The starting design was a 115-residue nanobody modelled against 7,8-dihydroneopterin aldolase, a folate biosynthesis enzyme from Gammaproteobacteria.

Target sequence: MDSILIEGLEVDTIIGVHEHERNNRQPVVIDLELSVDITAAAQSDNLGDTVSYGDIARAVTALVEESRYQLVETLAERIATMVLADFDVEGVRVKVAKPAAVPNARTVAVSIERSA

Starting nanobody: QVQLQESGGGLVQPGGSLRLSCAASGSVSSILLMGWYRQPPGKQREWVATIGSSGKTYYADSVKGRFAISRDNAKNTVYLQMNDLKPEDTAVYYCNARTDYDTSWGQGTQVTVSS

Computed backbone of the complex, before any changes:
Amino acid sequence: MDSILIEGLEVDTIIGVHEHERNNRQPVVIDLELSVDITAAAQSDNLGDTVSYGDIARAVTALVEESRYQLVETLAERIATMVLADFDVEGVRVKVAKPAAVPNARTVAVSIERSA
Amino acid sequence: QVQLQESGGGLVQPGGSLRLSCAASGSVSSILLMGWYRQPPGKQREWVATIGSSGKTYYADSVKGRFAISRDNAKNTVYLQMNDLKPEDTAVYYCNARTDYDTSWGQGTQVTVSS
Repeated sequence: MDSILIEGLEVDTIIGVHEHERNNRQPVVIDLELSVDITAAAQSDNLGDTVSYGDIARAVTALVEESRYQLVETLAERIATMVLADFDVEGVRVKVAKPAAVPNARTVAVSIERSA
Repeated sequence: QVQLQESGGGLVQPGGSLRLSCAASGSVSSILLMGWYRQPPGKQREWVATIGSSGKTYYADSVKGRFAISRDNAKNTVYLQMNDLKPEDTAVYYCNARTDYDTSWGQGTQVTVSS
């Protein structure tokens, strides 16, 4: 199955269990891999023959920006559920990263995959 | 659970305007996002606009500058003001409400833009 990648969506949100995290926004980085068949769009060069990854990115940004979950696992699950329910994709892999969660790591992230 | 009731659809000429309403009831305090989607004839449902609990708004490229989403928190009602309507805007418009746990959908209201 072909895929469309949306990488590096940086969104400020409320995420985490600690008191300072409940009261202060922090950036998370979202990557999406959308399972879609791109054959028709590639052959026709017609915008109507592809999924609107711009709209998906904005809808995911809205969800993440307004969310206040404790766990990145929960946020990832809710993103996947929304994408599959709201857009015409066959599957989605969602990665949610908290870049500063561990001082000596480049990032800490959860990655999940869900299909329609 | 959240229940949603849309209204305000109808027949309008190109260039015209309509305002859709979506009244929410039930567990309304748990709503994070409300939004509008549409299903054109013979096509899949597509996202139109979203409004967050903060009041921030988000729009699909196809409707930016023509549609405006707004909310009246006292009435738990979300509106979609649709201006400069085009035949391509013909669709059943659905309201949704997204909570921490689930998404609720309305029954839909038909908007037809025809000469």

Residues are numbered sequentially along each chain, not by an antibody scheme. All structures and shifts in binding described here were computed, and none was measured.

The nanobody sat across a helical face of the target. Its CDR1 and CDR2 covered target residues from Arg58 to Glu66, while CDR3 reached target Tyr69, Arg78, Met82 and Asp86. The framework also took part: binder Trp47 lay against target Asp55, Arg58, Ala59 and Phe87, and binder Tyr37 hydrogen-bonded to target Asp86. This design served as the current lead at the outset.

The first mutant was Tyr58Phe in CDR2, where the tyrosine rested on target Ala62 and hydrogen-bonded to target Glu65. Put simply, the change was predicted to make the binder stick less tightly. The model could not place the mutant reliably. Phenylalanine keeps the ring but lacks the hydroxyl, so the bond to Glu65 probably mattered.

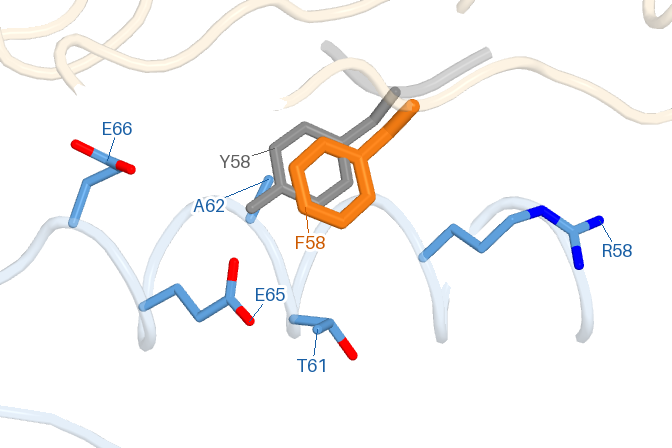
Tyr58Phe near target Ala62 and Glu65, with the old side chain gray, the new one orange and target residues blue. Dashes in these pictures mark polar contacts in a single prediction; the discussion ignores those that don't recur across predictions.

Leu33Met altered a CDR1 leucine that nestled against target Ala62, Leu63 and Glu66. The predicted effect on binding was strongly negative, and no dependable pose emerged. Methionine is also hydrophobic, but its longer, unbranched chain may have fitted this patch poorly.

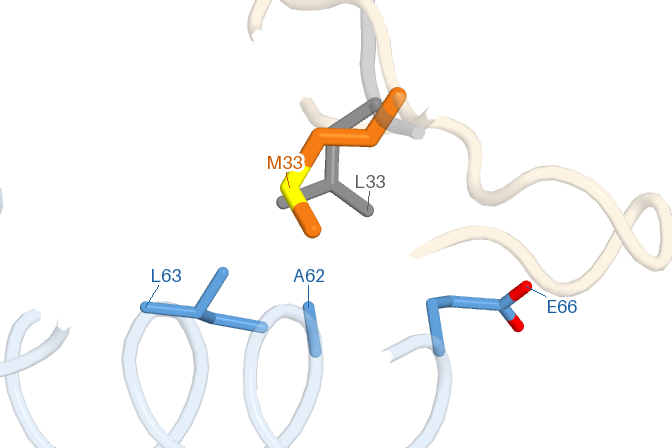
Leu33Met laid onto the earlier design's pose, with target Ala62, Leu63 and Glu66.

Leu33His put an imidazole in place of the same leucine, over target Ala62, Leu63 and Glu66. Modelled binding was greatly diminished, with no settled position on the target. A flat, polar ring was probably a poor partner for the aliphatic side chains there.

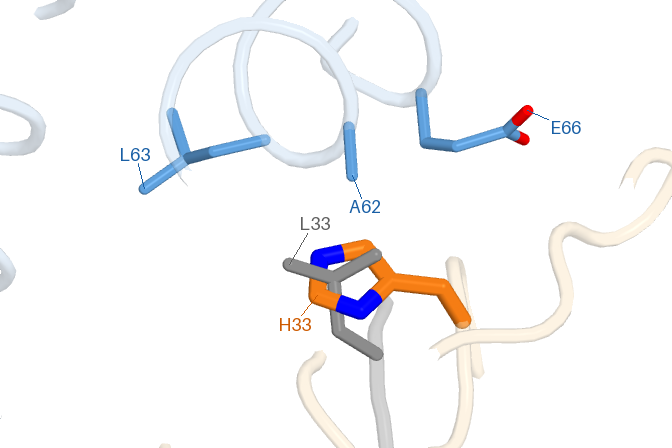
Leu33His beside target Ala62, Leu63 and Glu66.

In CDR3, Arg98Tyr replaced an arginine that lay on target Met82 and formed a salt bridge with target Asp86. As far as predicted binding went, it was highly detrimental. The complex became uncertain, perhaps because a bulky, rigid ring was hard to accommodate and offered no charge to pair with nearby target residues.

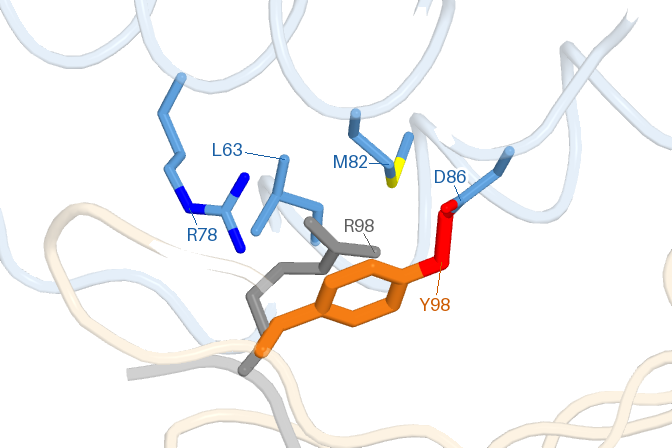
Arg98Tyr among target Leu63, Arg78, Met82 and Asp86.

The next mutant combined Tyr58Asn and Tyr101Val. Binder Tyr58 contacted target Ala62 and Glu65, whereas Tyr101 in CDR3 only grazed target Arg78. For this variant, computed affinity declined steeply, and no trustworthy pose was found. Asparagine was plausibly too short to stand in for Tyr58, though the two changes could not be judged separately.

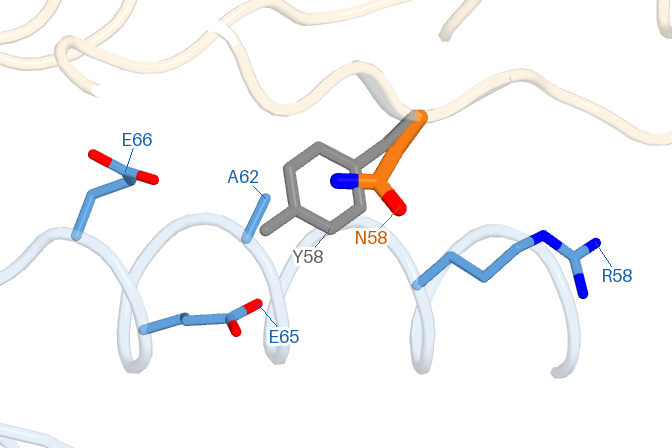
Tyr58Asn laid onto the earlier design's pose, near target Arg58, Ala62, Glu65 and Glu66.

Tyr58Arg exchanged the tyrosine over target Ala62 and Glu65 for a long, positive side chain. Honestly, it looked like a big step backward in the prediction, and the model did not settle on a complex. Arginine could in principle pair with Glu65, but the site seemed to want the ring and hydroxyl together.

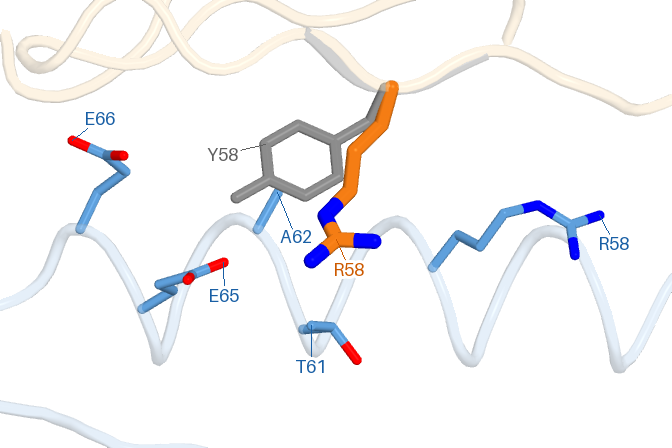
Tyr58Arg laid onto the earlier design's pose, near target Ala62, Glu65 and Glu66.

Leu33Lys was paired with Tyr59Glu. The leucine touched target Ala62, Leu63 and Glu66, and Tyr59 in CDR2 hydrogen-bonded through its backbone to target Arg58. In short, the pair was expected to make the binder stick far less tightly. No reliable pose remained. Burying a charge at 33 would be costly, although Tyr59Glu may have contributed too.

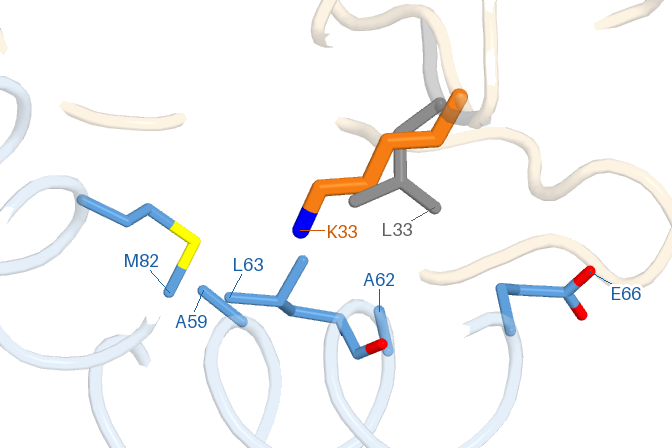
Leu33Lys laid onto the earlier design's pose, near target Ala62, Leu63 and Glu66.

Gly52Asn added a side chain in CDR2 where the glycine just brushed target Glu66. The computed effect on binding was negative, and the mutant's placement was unclear. So light a contact explained little, but the loop may have needed glycine's small size or backbone freedom.

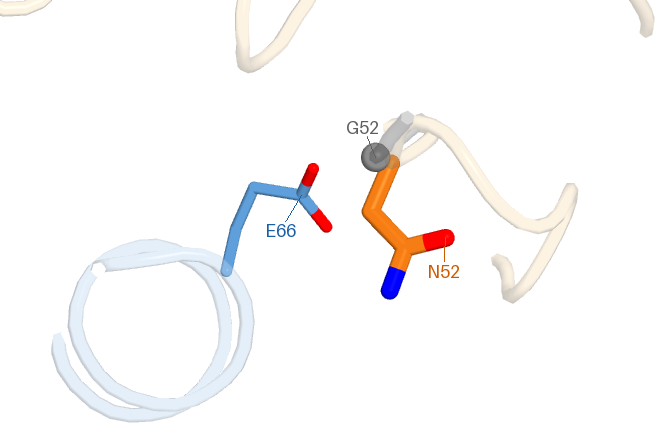
Gly52Asn beside target Glu66.

Tyr59Lys altered the residue whose backbone bonded to target Arg58. Predicted binding was essentially preserved. Lys59 made the same backbone bond, which suggested that the side chain had little role at the interface. The current lead stayed as it was.

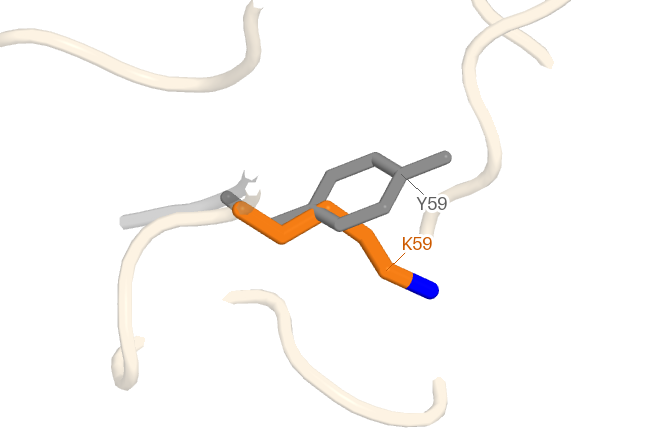
Tyr59Lys, with no target residue near enough to be drawn.

Lys56Arg changed a CDR2 lysine that leaned on target Glu65 and formed a salt bridge with it. For modelled binding, this was beneficial. Arg56 kept those contacts and also bridged to target Glu66, although it came near the like charge of target Arg25. The broad guanidinium group probably suited the adjacent carboxylates better than a single amine. This mutant became the current lead.

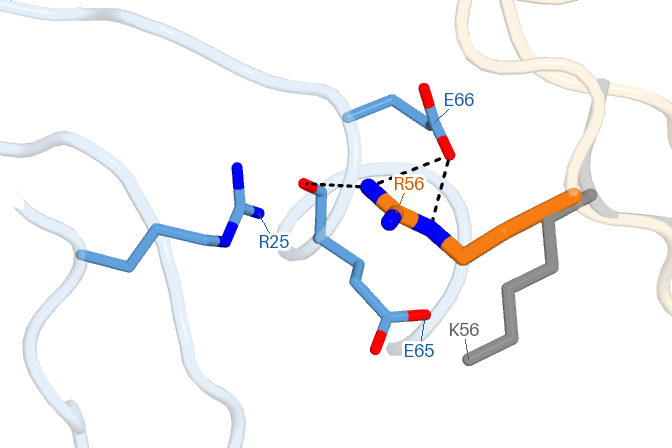
Lys56Arg with target Arg25, Glu65 and Glu66.

Ser53Ala and Arg98Asp were then made together. Ser53 in CDR2 bonded through its backbone to target Glu66, and Arg98 contacted target Met82 and Asp86. For this variant, predicted affinity improved, and both changes entered the current lead. Ala53 retained the backbone bond. Asp98 stayed on Met82 and formed a salt bridge with target Arg78, despite lying near the negative Asp86.

The interface shifted as well. Binder Leu32 met target Leu63, Tyr37 met target Phe87, and Arg45 bonded to the backbone of target Asp86. Binder Trp47 left target Ala59, Tyr59 lost its bond to target Arg58, and Asp61 moved away from the like-charged target Asp55. The new salt bridge was a plausible source of the gain, but neither change was tested alone.

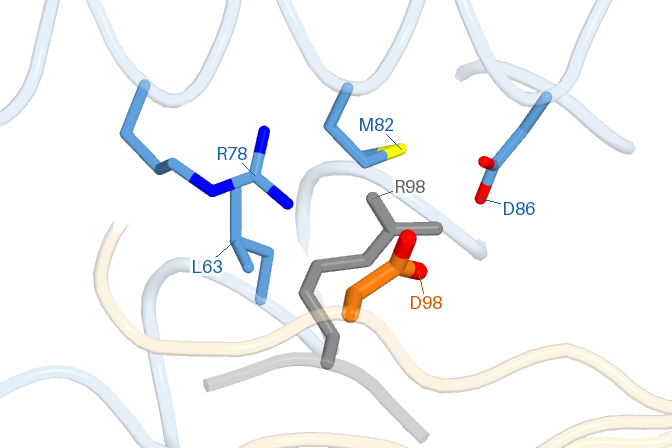
Arg98Asp among target Leu63, Arg78, Met82 and Asp86.

Ser54Glu replaced a CDR2 serine that hydrogen-bonded to target Glu66 through both backbone and side chain. Frankly, the modelled mutant looked like a major step backward. Glu54 held no lasting contact, probably because the two carboxylates repelled each other. Binder Leu32 slipped off target Leu63, Leu33 left target Ala62, and Arg45 lost its bond to target Asp86. Contacts gained elsewhere, including a bond from binder Tyr58 to Glu66, did not compensate.

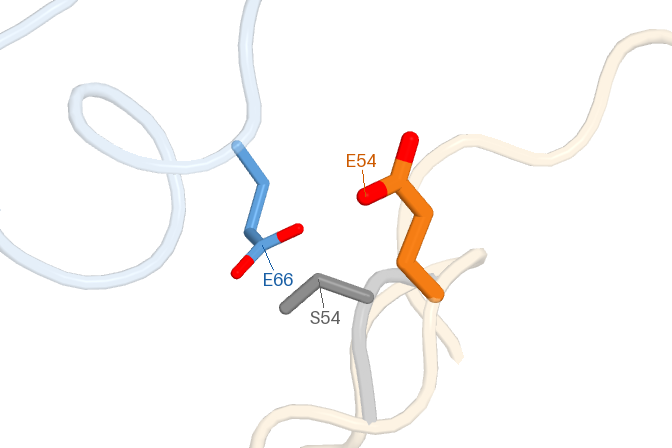
Ser54Glu beside target Glu66.

Asp100Gly removed the side chain of a CDR3 residue whose backbone bonded to target Tyr69. Simply put, the binder was predicted to stick much less tightly. Gly100 kept that bond and even added one to target Arg78, but packing was lost between binder Leu32 and target Leu63, binder Asp98 and target Met82, and binder Thr103 and target Ala85. Glycine may have loosened the loop, and it also removed a negative charge near Arg78.

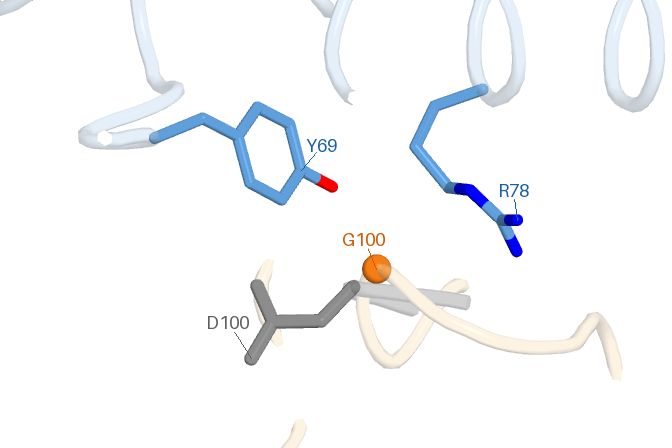
Asp100Gly with target Tyr69 and Arg78.

Ser54Asn placed a neutral amide where the serine's backbone and hydroxyl held target Glu66. The effect on computed binding was sharply negative. Asn54 still bonded to Glu66, but its backbone no longer did, and binder Arg45 lost its bond to target Asp86. Repulsion therefore could not be the whole story at 54: serine's small size probably let the backbone approach closely.

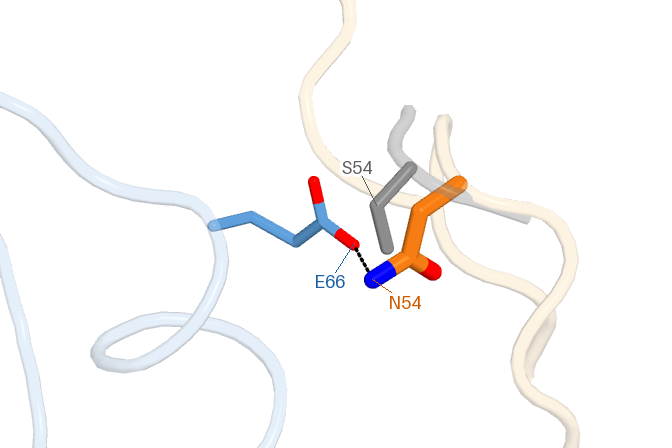
Ser54Asn beside target Glu66.

Leu32Tyr enlarged a CDR1 residue that lay against target Leu63, Glu66 and Ser67. Expected binding was heavily diminished, and the model found no convincing pose. The aromatic ring was likely too bulky for the space the leucine occupied.

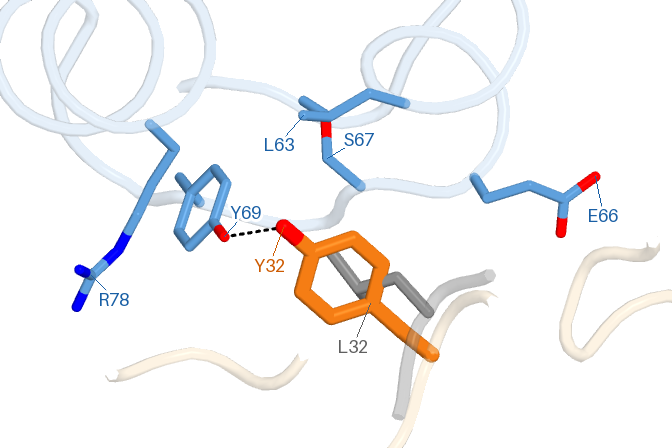
Leu32Tyr among target Leu63, Glu66, Ser67, Tyr69 and Arg78.

Leu33Ile swapped the leucine on target Ala62, Leu63 and Glu66 for its isomer. As far as predicted binding was concerned, it was beneficial. Ile33 touched the same residues, and binder Arg56 gained packing against target Glu65. The contacts did not fully explain the gain, but branching closer to the backbone may have given a snugger, more rigid fit. The change was carried into the current lead.

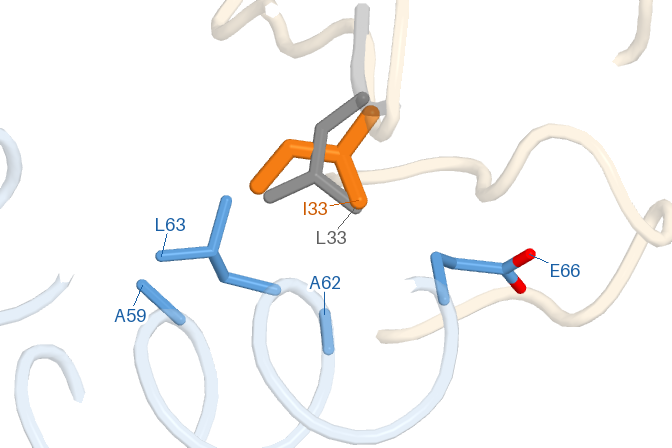
Leu33Ile with target Ala59, Ala62, Leu63 and Glu66.

Leu32Trp put an indole in place of the leucine beside target Leu63, Glu66 and Ser67. For this variant, modelled affinity fell markedly, leaving no well-defined complex. As with tyrosine, crowding was the likely cause.

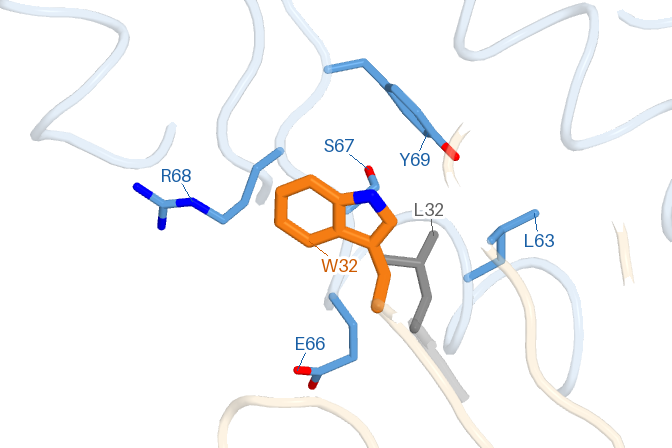
Leu32Trp among target Leu63, Glu66, Ser67, Arg68 and Tyr69.

Thr50Asp and Arg56Ser were combined in CDR2. Thr50 only skimmed target Ala62, while Arg56 packed and paired with target Glu65. In honesty, the prediction looked like a long step backward, with no credible pose. The mutant gave up a salt bridge and added negative charge facing an acidic stretch of helix, and either could have been responsible.

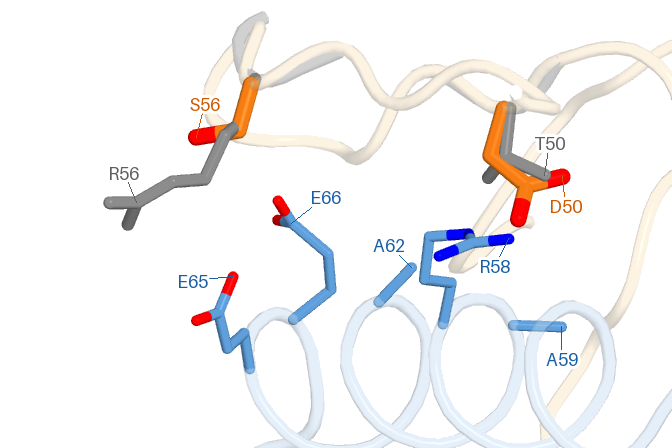
Thr50Asp and Arg56Ser laid onto the earlier design's pose, near target Ala62, Glu65 and Glu66.

The best design overall carried Leu33Ile, Ser53Ala, Lys56Arg and Arg98Asp. It was predicted to bind far better than the start, with a confidently modelled interface.

Final nanobody: QVQLQESGGGLVQPGGSLRLSCAASGSVSSILIMGWYRQPPGKQREWVATIGASGRTYYADSVKGRFAISRDNAKNTVYLQMNDLKPEDTAVYYCNADTDYDTSWGQGTQVTVSS

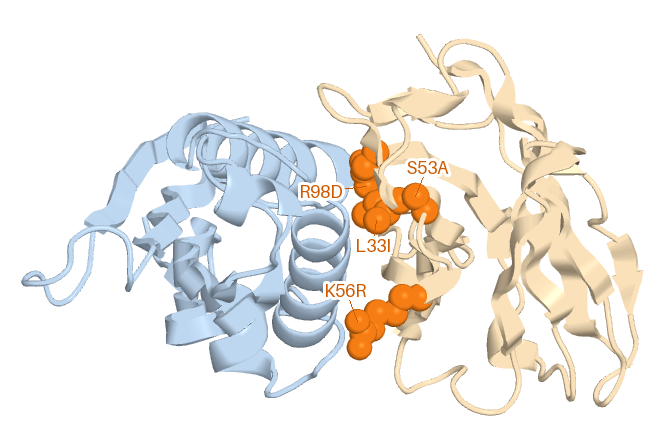
The final complex, with the target pale blue, the binder pale orange and side chains that differ from the start as orange spheres.

Against this target, the predictions favored compact, branched aliphatic side chains in CDR1, with Leu32 and Ile33 covering the patch around target Leu63. Along the acidic target Glu65 and Glu66, they favored a small hydrogen-bonding serine at binder position 54, arginine at 56 and tyrosine at 58, with glycine kept at 52. In CDR3 they favored keeping Asp100 and placing aspartate at 98 opposite target Arg78, though the latter was only seen alongside Ala53. The backbones of binder Thr99 and Asp102 and the side chain of Thr103 also bonded to Arg78 in the final model. Binder Tyr37, Arg45, Trp47 and Asn96 completed the interface around target Asp86 and Phe87 but were never varied, and position 59 tolerated lysine.

The predictions disfavored large rings at 32, tyrosine at 98, flexible or polar residues at 33, larger side chains at 52 or 54, glycine at 100 and the loss of either the ring or the hydroxyl at 58. They also argued against adding negative charge opposite the target's Glu65 and Glu66.